The target is a SnoaL-like polyketide cyclase: MHTNQELKKIAQDFFDQIWNQGDESAIDRFIAEDAAGNDPQFGIGRESFREQWKGWRIAFPDVNFAVQELIADSETSTVVTRWILTGTHSGEFWGAAATGNKIQVDGVSIDRIHNGMVVSGFDAWDSVVLRRQIGLLPAV

The starting nanobody, numbered sequentially rather than by an antibody scheme: EVQLVESGGGLVQPGRSLTLSCAASGFTFSIYDMGWYRQAPGKQRELVAAIVIGEPYYADSVKGRFTISRDNAKNSIYLQMNSLRPEDTALYYCAATHPFHVKAYWGQGTQVTVSS

In silico complex, binder last:
């Protein structure tokens, strides 16, 4: 069982190491082999996460999650992270060629953690915002 | 296997109309956002029209002339193109995207040529 402080540290380290530092080996440390994502039809497990992560890293090499808030619950082994995602659209993403535009997207992750690893996760964020920023929808 | 197959392109005179169709298979069509994009020679691919979370969006250059529609029962989207102009000449692509998946699905495209 993890304390609230341990849960918050695991979540912070997950965003820092996997995303902000771009450390692929951290995926093996923080993502359980069979971890569930938002919806199984888009893939399950660590290797599916790795493939999505690579797509993000290619398109946004400077991707950064600025953690704004962490809320942990040790009874359910769950952490909620409110973040701001930033980056520069420097490679192909959703079929859109690099625009050089800055992106900024607010979002929330809900992660369940066992034995120091994320075993399931859910992300909520506004995809219309990102689509506009990379030229897949008209600017406002 | 995911497939998006465009049809309905051709050579038309300015002022005429065409309807493009895109038939989809190999994925749960109803949960994907769908759109039409075009690429003219020497230019980047650009949005024409999309339906995202049930709402239609149009590029300014086609607003009022083009209409996107979606039929989930037929796994298809359509683009009605009215009052065609030479500037609409391009290879038109159908695309499917979902926020939980970094890979977009694209068709091979259908050519629209507007010329006298």
């Amino acid at each position: 069982m993890h304390t609230n402080q341990e849960l918050k540290k695991i979540a912070q380290d997950f965003f820092d190491q996997i995303w902000n530092q771009g450390d692929e080996s951290a995926i093996d440390r923080f993502i359980a082999e069979d971890a569930a994502g938002n919806d199984p039809q888009f893939g399950i497990g660590r290797e599916s996460f790795r493939e999505q992560w690579k797509g993000w890293r290619i398109a946004f090499p400077d991707v950064n999650f600025a953690v704004q808030e962490l809320i942990a619950d040790s009874e359910t082994s769950t952490v909620v992270t409110r973040w701001i995602l930033t980056g520069t659209h420097s490679g192909e993403f959703w079929g859109a060629a690099a625009t050089g535009n800055k992106i900024q997207v607010d979002g929330v992750s809900i992660d369940r953690i066992h034995n120091g690893m994320v075993v399931s996760g859910f992300d909520a964020w506004d995809s219309v915002v990102l689509r506009r920023q990379i030229g897949l929808l008209p600017a406002v | 296997e995911v497939q998006l197959v465009e049809s309905g392109g051709g050579l038309v005179q300015p002022g005429r109309s065409l309807t493009l169709s895109c038939a989809a298979s190999g994925f749960t069509f109803s949960i994907y956002d769908m759109g039409w994009y075009r690429q003219a020679p020497g230019k980047q691919r650009e949005l024409v029209a999309a339906i995202v979370i049930g709402e239609p969006y149009y590029a300014d250059s086609v607003k009022g002339r083009f209409t996107i529609s979606r039929d989930n029962a037929k796994n298809s989207i359509y683009l009605q193109m009215n009052s065609l102009r030479p500037e609409d000449t391009a290879l038109y692509y159908c695309a499917a995207t979902h926020p939980f998946h970094v890979k977009a699905y694209w068709g091979q495209g259908t050519q629209v040529t507007v010329s006298s």

All structures and outcomes here come from computed models of the interface, not from measurements.

## Mutant 1: V52→G + H101→L

V52→G + H101→L scored far below the starting nanobody, which remained the working design. In CDR2, V52 had rested against target V128, R131 and L137. In CDR3, H101 had touched target F42 and hydrogen-bonded through its backbone to target W94. The mutant could not be placed reliably. Glycine probably removed useful nonpolar packing, but either substitution could have been responsible.

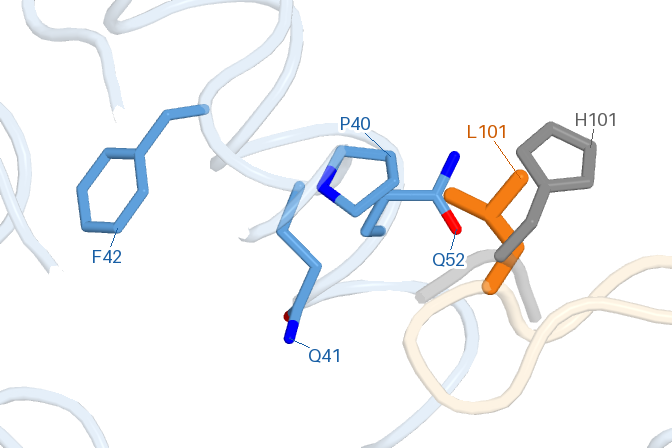
H101→L near target Q41, F42 and Q52, with the old side chain gray, the new one orange and target residues blue. These views use one predicted model apiece and draw its polar contacts as dashes; only those that persist from model to model count as bonds in the text.

## Mutant 2: T28→I + V102→L

With T28→I + V102→L, the nanobody scored below the working design. Position 28 in CDR1 only grazed target Q41 either way. V102 in CDR3 had nestled among target Q52, G55, W56 and F93, with backbone hydrogen bonds to Q52 and W94. Leucine kept only the G55 and F93 contacts, suggesting that the longer side chain fitted this site poorly.

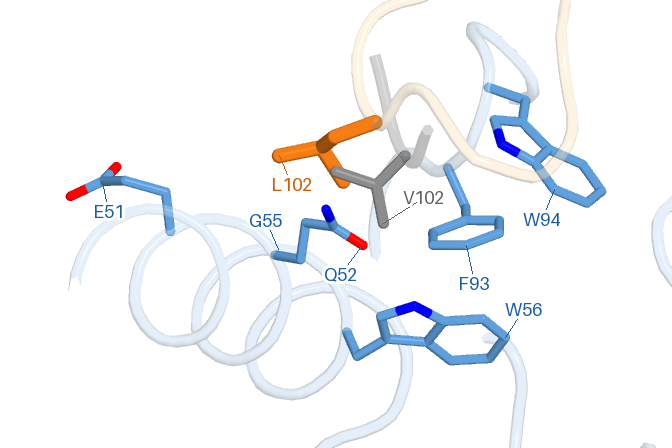
V102→L beside target Q52, G55, W56, F93 and W94.

## Mutant 3: Y57→L + P99→Y

Y57→L + P99→Y fell far below the working design. Y57 in CDR2 had covered target L137, while P99 in CDR3 had lain against target W125 and S127. No dependable model of the complex emerged, so lost aromatic packing at 57 and crowding at 99 were only possible explanations.

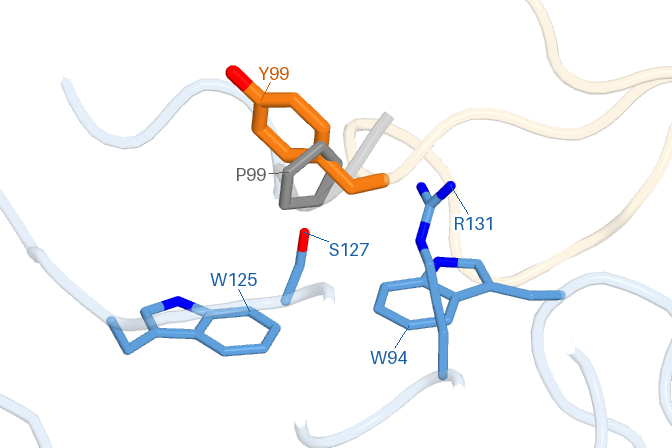
P99→Y with target W94, W125, S127 and R131.

## Mutant 4: H98→S + F100→W

The CDR3 pair H98→S + F100→W scored below the working design. Both original side chains had touched target F42. S98 instead made a backbone hydrogen bond to target W94, and W100 spread across target N38, D39, D123 and W125. Binder I31 also lost F42. Leaving that ring, or pressing a bulky indole against aspartates, may have outweighed the new contacts.

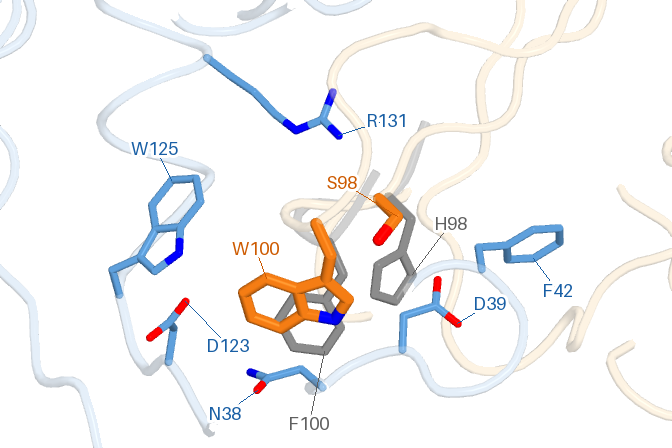
H98→S + F100→W among target N38, D39, F42, D123 and W125.

## Mutant 5: V52→D + F100→Y

V52→D + F100→Y landed far below the working design, and its placement was uncertain. Aspartate brought charge to a position that had faced target V128 and L137, a burial cost that nearby target R131 may not have repaid. Tyrosine added a hydroxyl to the ring that had met target N38 and F42. Their effects could not be separated.

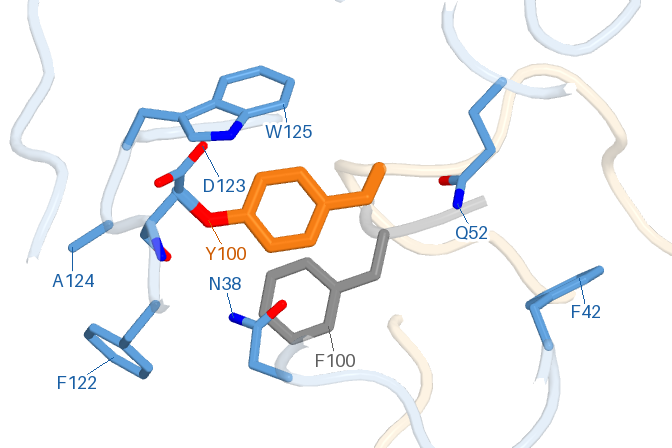
F100→Y near target N38, F42, D123 and W125.

## Mutant 6: I31→L + H101→R

I31→L + H101→R scored above the working design, and both substitutions were carried forward. Arginine preserved histidine's contact with target F42 and its backbone hydrogen bond to target W94, and added a hydrogen bond to the F42 backbone. In CDR1, I31 had leaned on target Q41 and F42, whereas leucine merely brushed Q41. Binder F100 lost F42 too. Arginine's long reach as a hydrogen-bond donor plausibly explained the gain, though it was not tested alone.

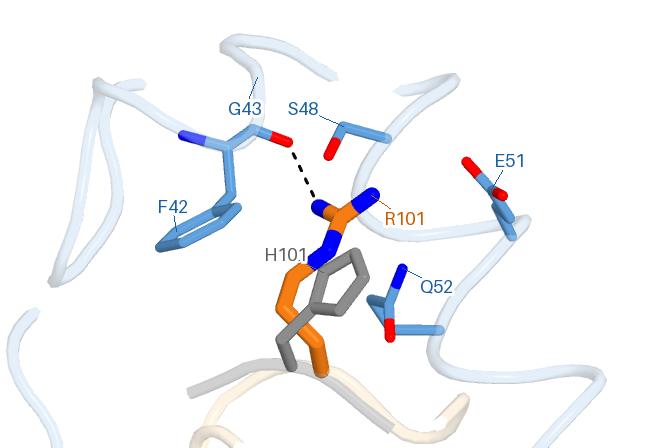
H101→R beside target F42, G43, S48, E51 and Q52.

## Mutant 7: T97→D + V102→P

Against the new working design, T97→D + V102→P scored far below. At CDR3 position 97, a hydrogen bond to target R131 became a salt bridge. Proline occupied valine's site but, having no amide hydrogen, lacked its backbone bond to target Q52. Binder F100 gained target W125, while binder T28 and Y32 lost target Q41 and F42, respectively. Framework Y37 also lost its hydrogen bond to the target L136 backbone, hinting that the whole nanobody had shifted.

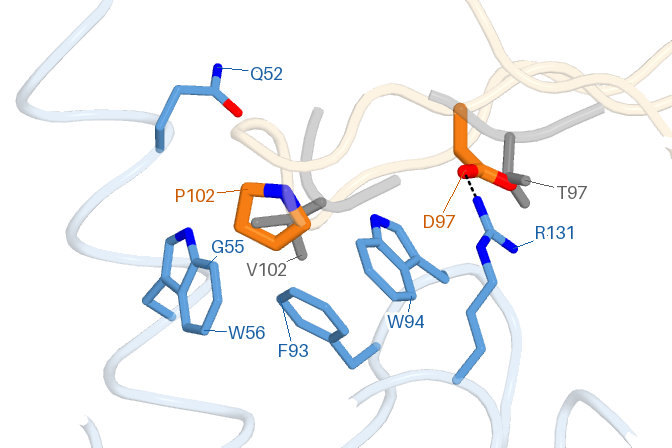
T97→D + V102→P with target Q52, W56, F93, W94 and R131.

## Mutant 8: P99→I + V102→L

P99→I + V102→L finished far below the working design and gave no trustworthy binding geometry. Isoleucine removed proline's backbone constraint beside target W125 and S127 and added a branched, nonpolar side chain. Leucine may again have been too long for the site by target G55 and F93.

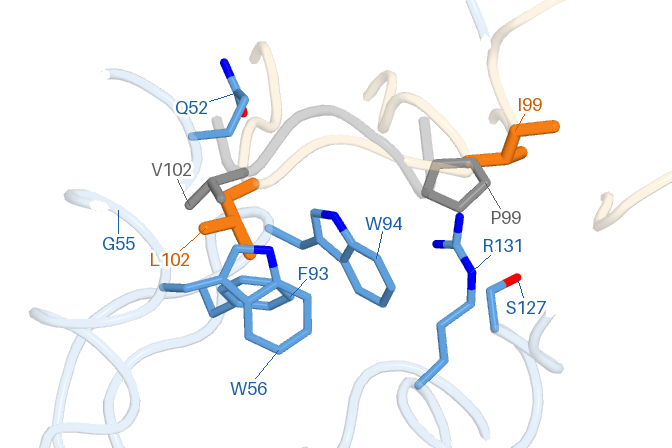
P99→I + V102→L laid onto the earlier design's pose, near target Q52, W56, F93 and S127.

## Mutant 9: I53→N + T97→D

Combining I53→N + T97→D put the score far below the working design's. Position 53 in CDR2 stayed peripheral, near target S127. D97 again formed a salt bridge with target R131, and binder Y37 again lost its bond to target L136. That repetition cast suspicion on aspartate: binder D33 already paired with R131, so a second carboxylate may have cost more to bury than it returned.

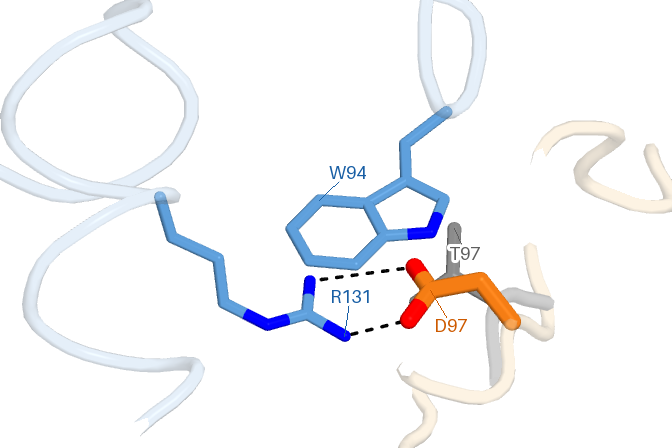
T97→D beside target W94 and R131.

## Mutant 10: V52→I + V102→I

V52→I + V102→I scored far below the working design. I52 kept target V128 and R131 but lost L137, and I102 kept its packing but lost the backbone-to-backbone bond with target W94. Framework L47 gained target L136. The drop suggested that at least one valine site had little room for an extra carbon.

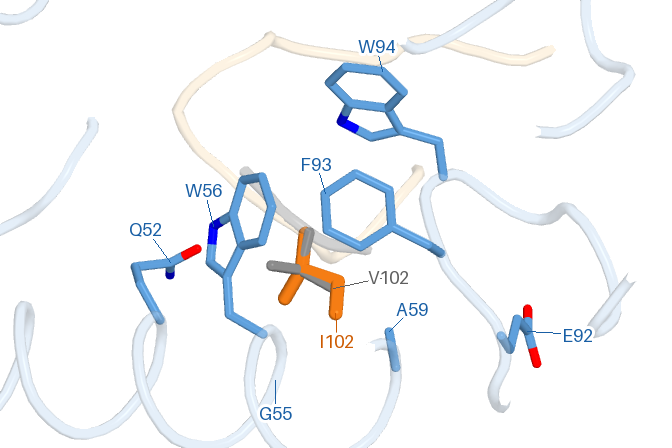
V102→I among target Q52, G55, W56, F93 and W94.

## Mutant 11: Y58→F + A104→M

Y58→F + A104→M came in far below the working design. Position 58 in CDR2 still skimmed target P138, and position 104 in CDR3 still met target W94. Elsewhere, binder F100 gained target W125, but D33 lost its packing against target R131, Y37 its bond to target L136, and H98 its contact with target F42. Methionine's bulk may have pushed the surfaces out of register.

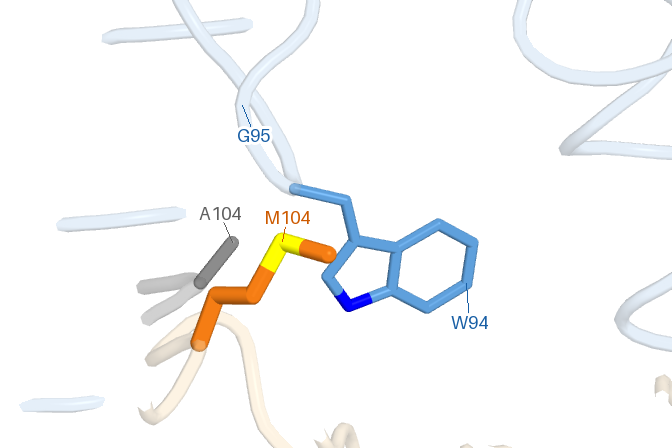
A104→M next to target W94 and G95.

## Mutant 12: I53→N + F100→H

I53→N + F100→H scored above the working design and replaced it. N53 made only glancing contact with target V128. F100 had touched target N38 and D123, and histidine kept N38. Binder L47 gained target L136 and V102 gained packing against target Q52, although H98 and V102 lost backbone bonds to target W94. A smaller, polar ring may have suited this polar patch better, but a contribution from N53 could not be excluded.

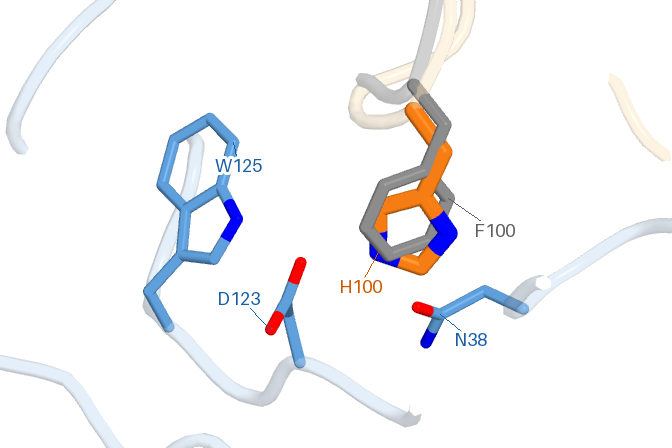
F100→H with target N38, D123 and W125.

## Mutant 13: H100→F + V102→P

H100→F + V102→P scored below the updated working design. Phenylalanine reached target D123 and W125 as well as N38, and the binder's backbone bonds from 98 and 102 to target W94 returned. However, proline again forfeited the bond to target Q52, and binder L47 left target L136. The Q52 bond, histidine's polarity, or both seemed to matter more than the regained contacts.

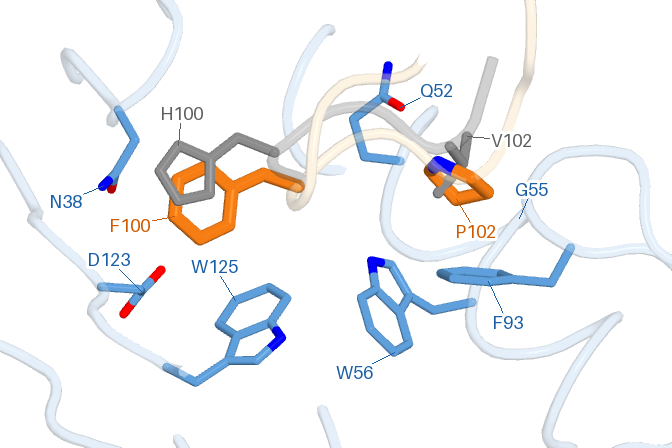
H100→F + V102→P near target N38, Q52, W56, F93, D123 and W125.

## Mutant 14: H98→R + P99→F

With H98→R + P99→F, the score dropped far below the working design's. H98 had been only loosely engaged, and R98 made a backbone bond to target W94. F99 kept target W125 but exchanged S127 for D123. Binder V102 regained its W94 bond but lost packing against target Q52, and target L136 lost both its bond from Y37 and its contact with L47. The larger side chains may have displaced the framework.

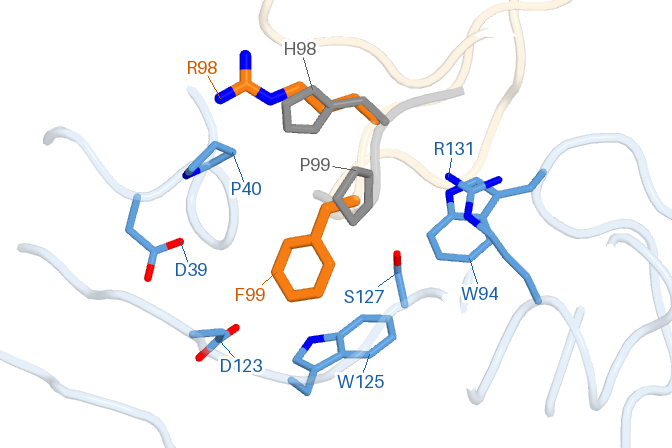
H98→R + P99→F among target D39, W94, D123, W125 and S127.

## Mutant 15: L31→I + Y58→I

L31→I + Y58→I scored about level with the working design and was not retained. I31 settled against target F42, which leucine had only brushed, while position 58 remained marginal at target P138. Both positions appeared tolerant, unless their effects cancelled.

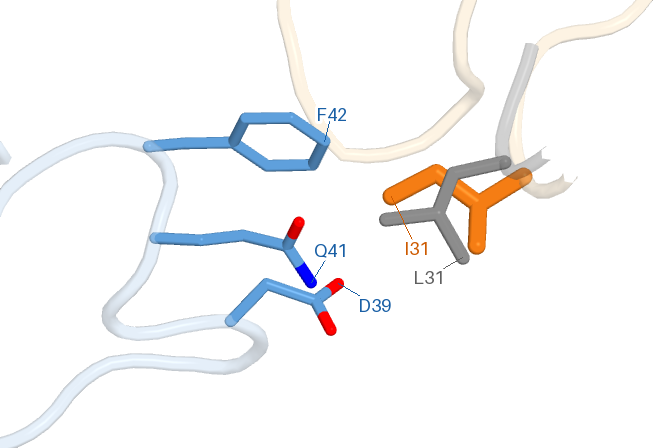
L31→I beside target D39, Q41 and F42.

## Mutant 16: L31→I + P99→Q

L31→I + P99→Q scored above the working design and was kept. Glutamine retained proline's contacts with target W125 and S127 and added a hydrogen bond to the W125 backbone. I31 made no consistent contact, and binder Y32 and R101 stopped packing against target F42. Glutamine was the likelier contributor, though not isolated: its flexible amide offered a bonding group that the tyrosine, isoleucine and phenylalanine tried here lacked.

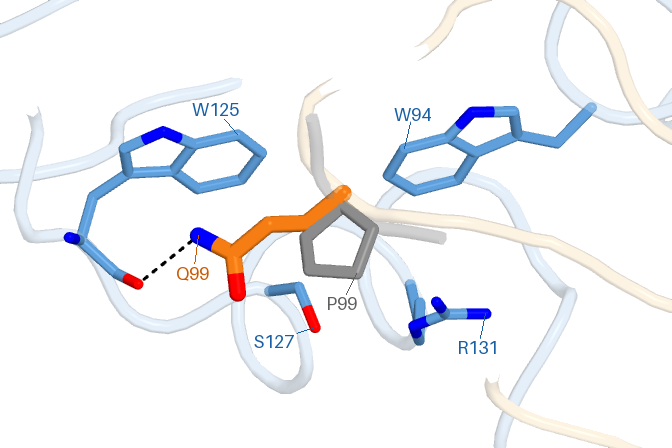
P99→Q with target W94, W125, S127 and R131.

## The resulting design

The best design overall was: EVQLVESGGGLVQPGRSLTLSCAASGFTFSIYDMGWYRQAPGKQRELVAAIVNGEPYYADSVKGRFTISRDNAKNSIYLQMNSLRPEDTALYYCAATHQHRVKAYWGQGTQVTVSS

It carried I53→N + P99→Q + F100→H + H101→R, with position 31 back to isoleucine. It scored far above the start, and its interface was predicted with confidence.

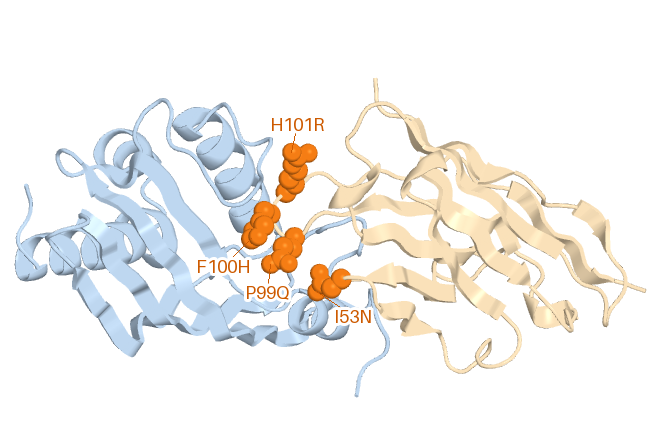
The final complex, with the target pale blue, the binder pale orange and side chains that differ from the start as orange spheres.

## What this target wants

The predictions favored a polar CDR3 stretch at 99–101. In the final model, Q99 bonded to the target W125 backbone, H100 met target N38 and D123, and R101 formed a salt bridge with target D39. Compact residues flanked them: T97 at target R131 and W94, A104 at W94, and V102 among target G55, W56 and F93, with its backbone bonded to Q52.

Outside CDR3, the favored designs kept D33 paired with target R131, and the hydrophobic side chains of L47, V52 and Y57 over the target patch of V128, L137 and P138. Every modelled complex that lost the bond from binder Y37 to target L136 scored far below its working design. Binder positions 31 and 58 seemed less demanding.

Because substitutions came in pairs, individual warnings remained inferences. With that limit, the predictions argued against replacing valine at 52 or 102, aspartate at 97, bulky hydrophobic residues at 99 or 104, and rings larger than phenylalanine at 100.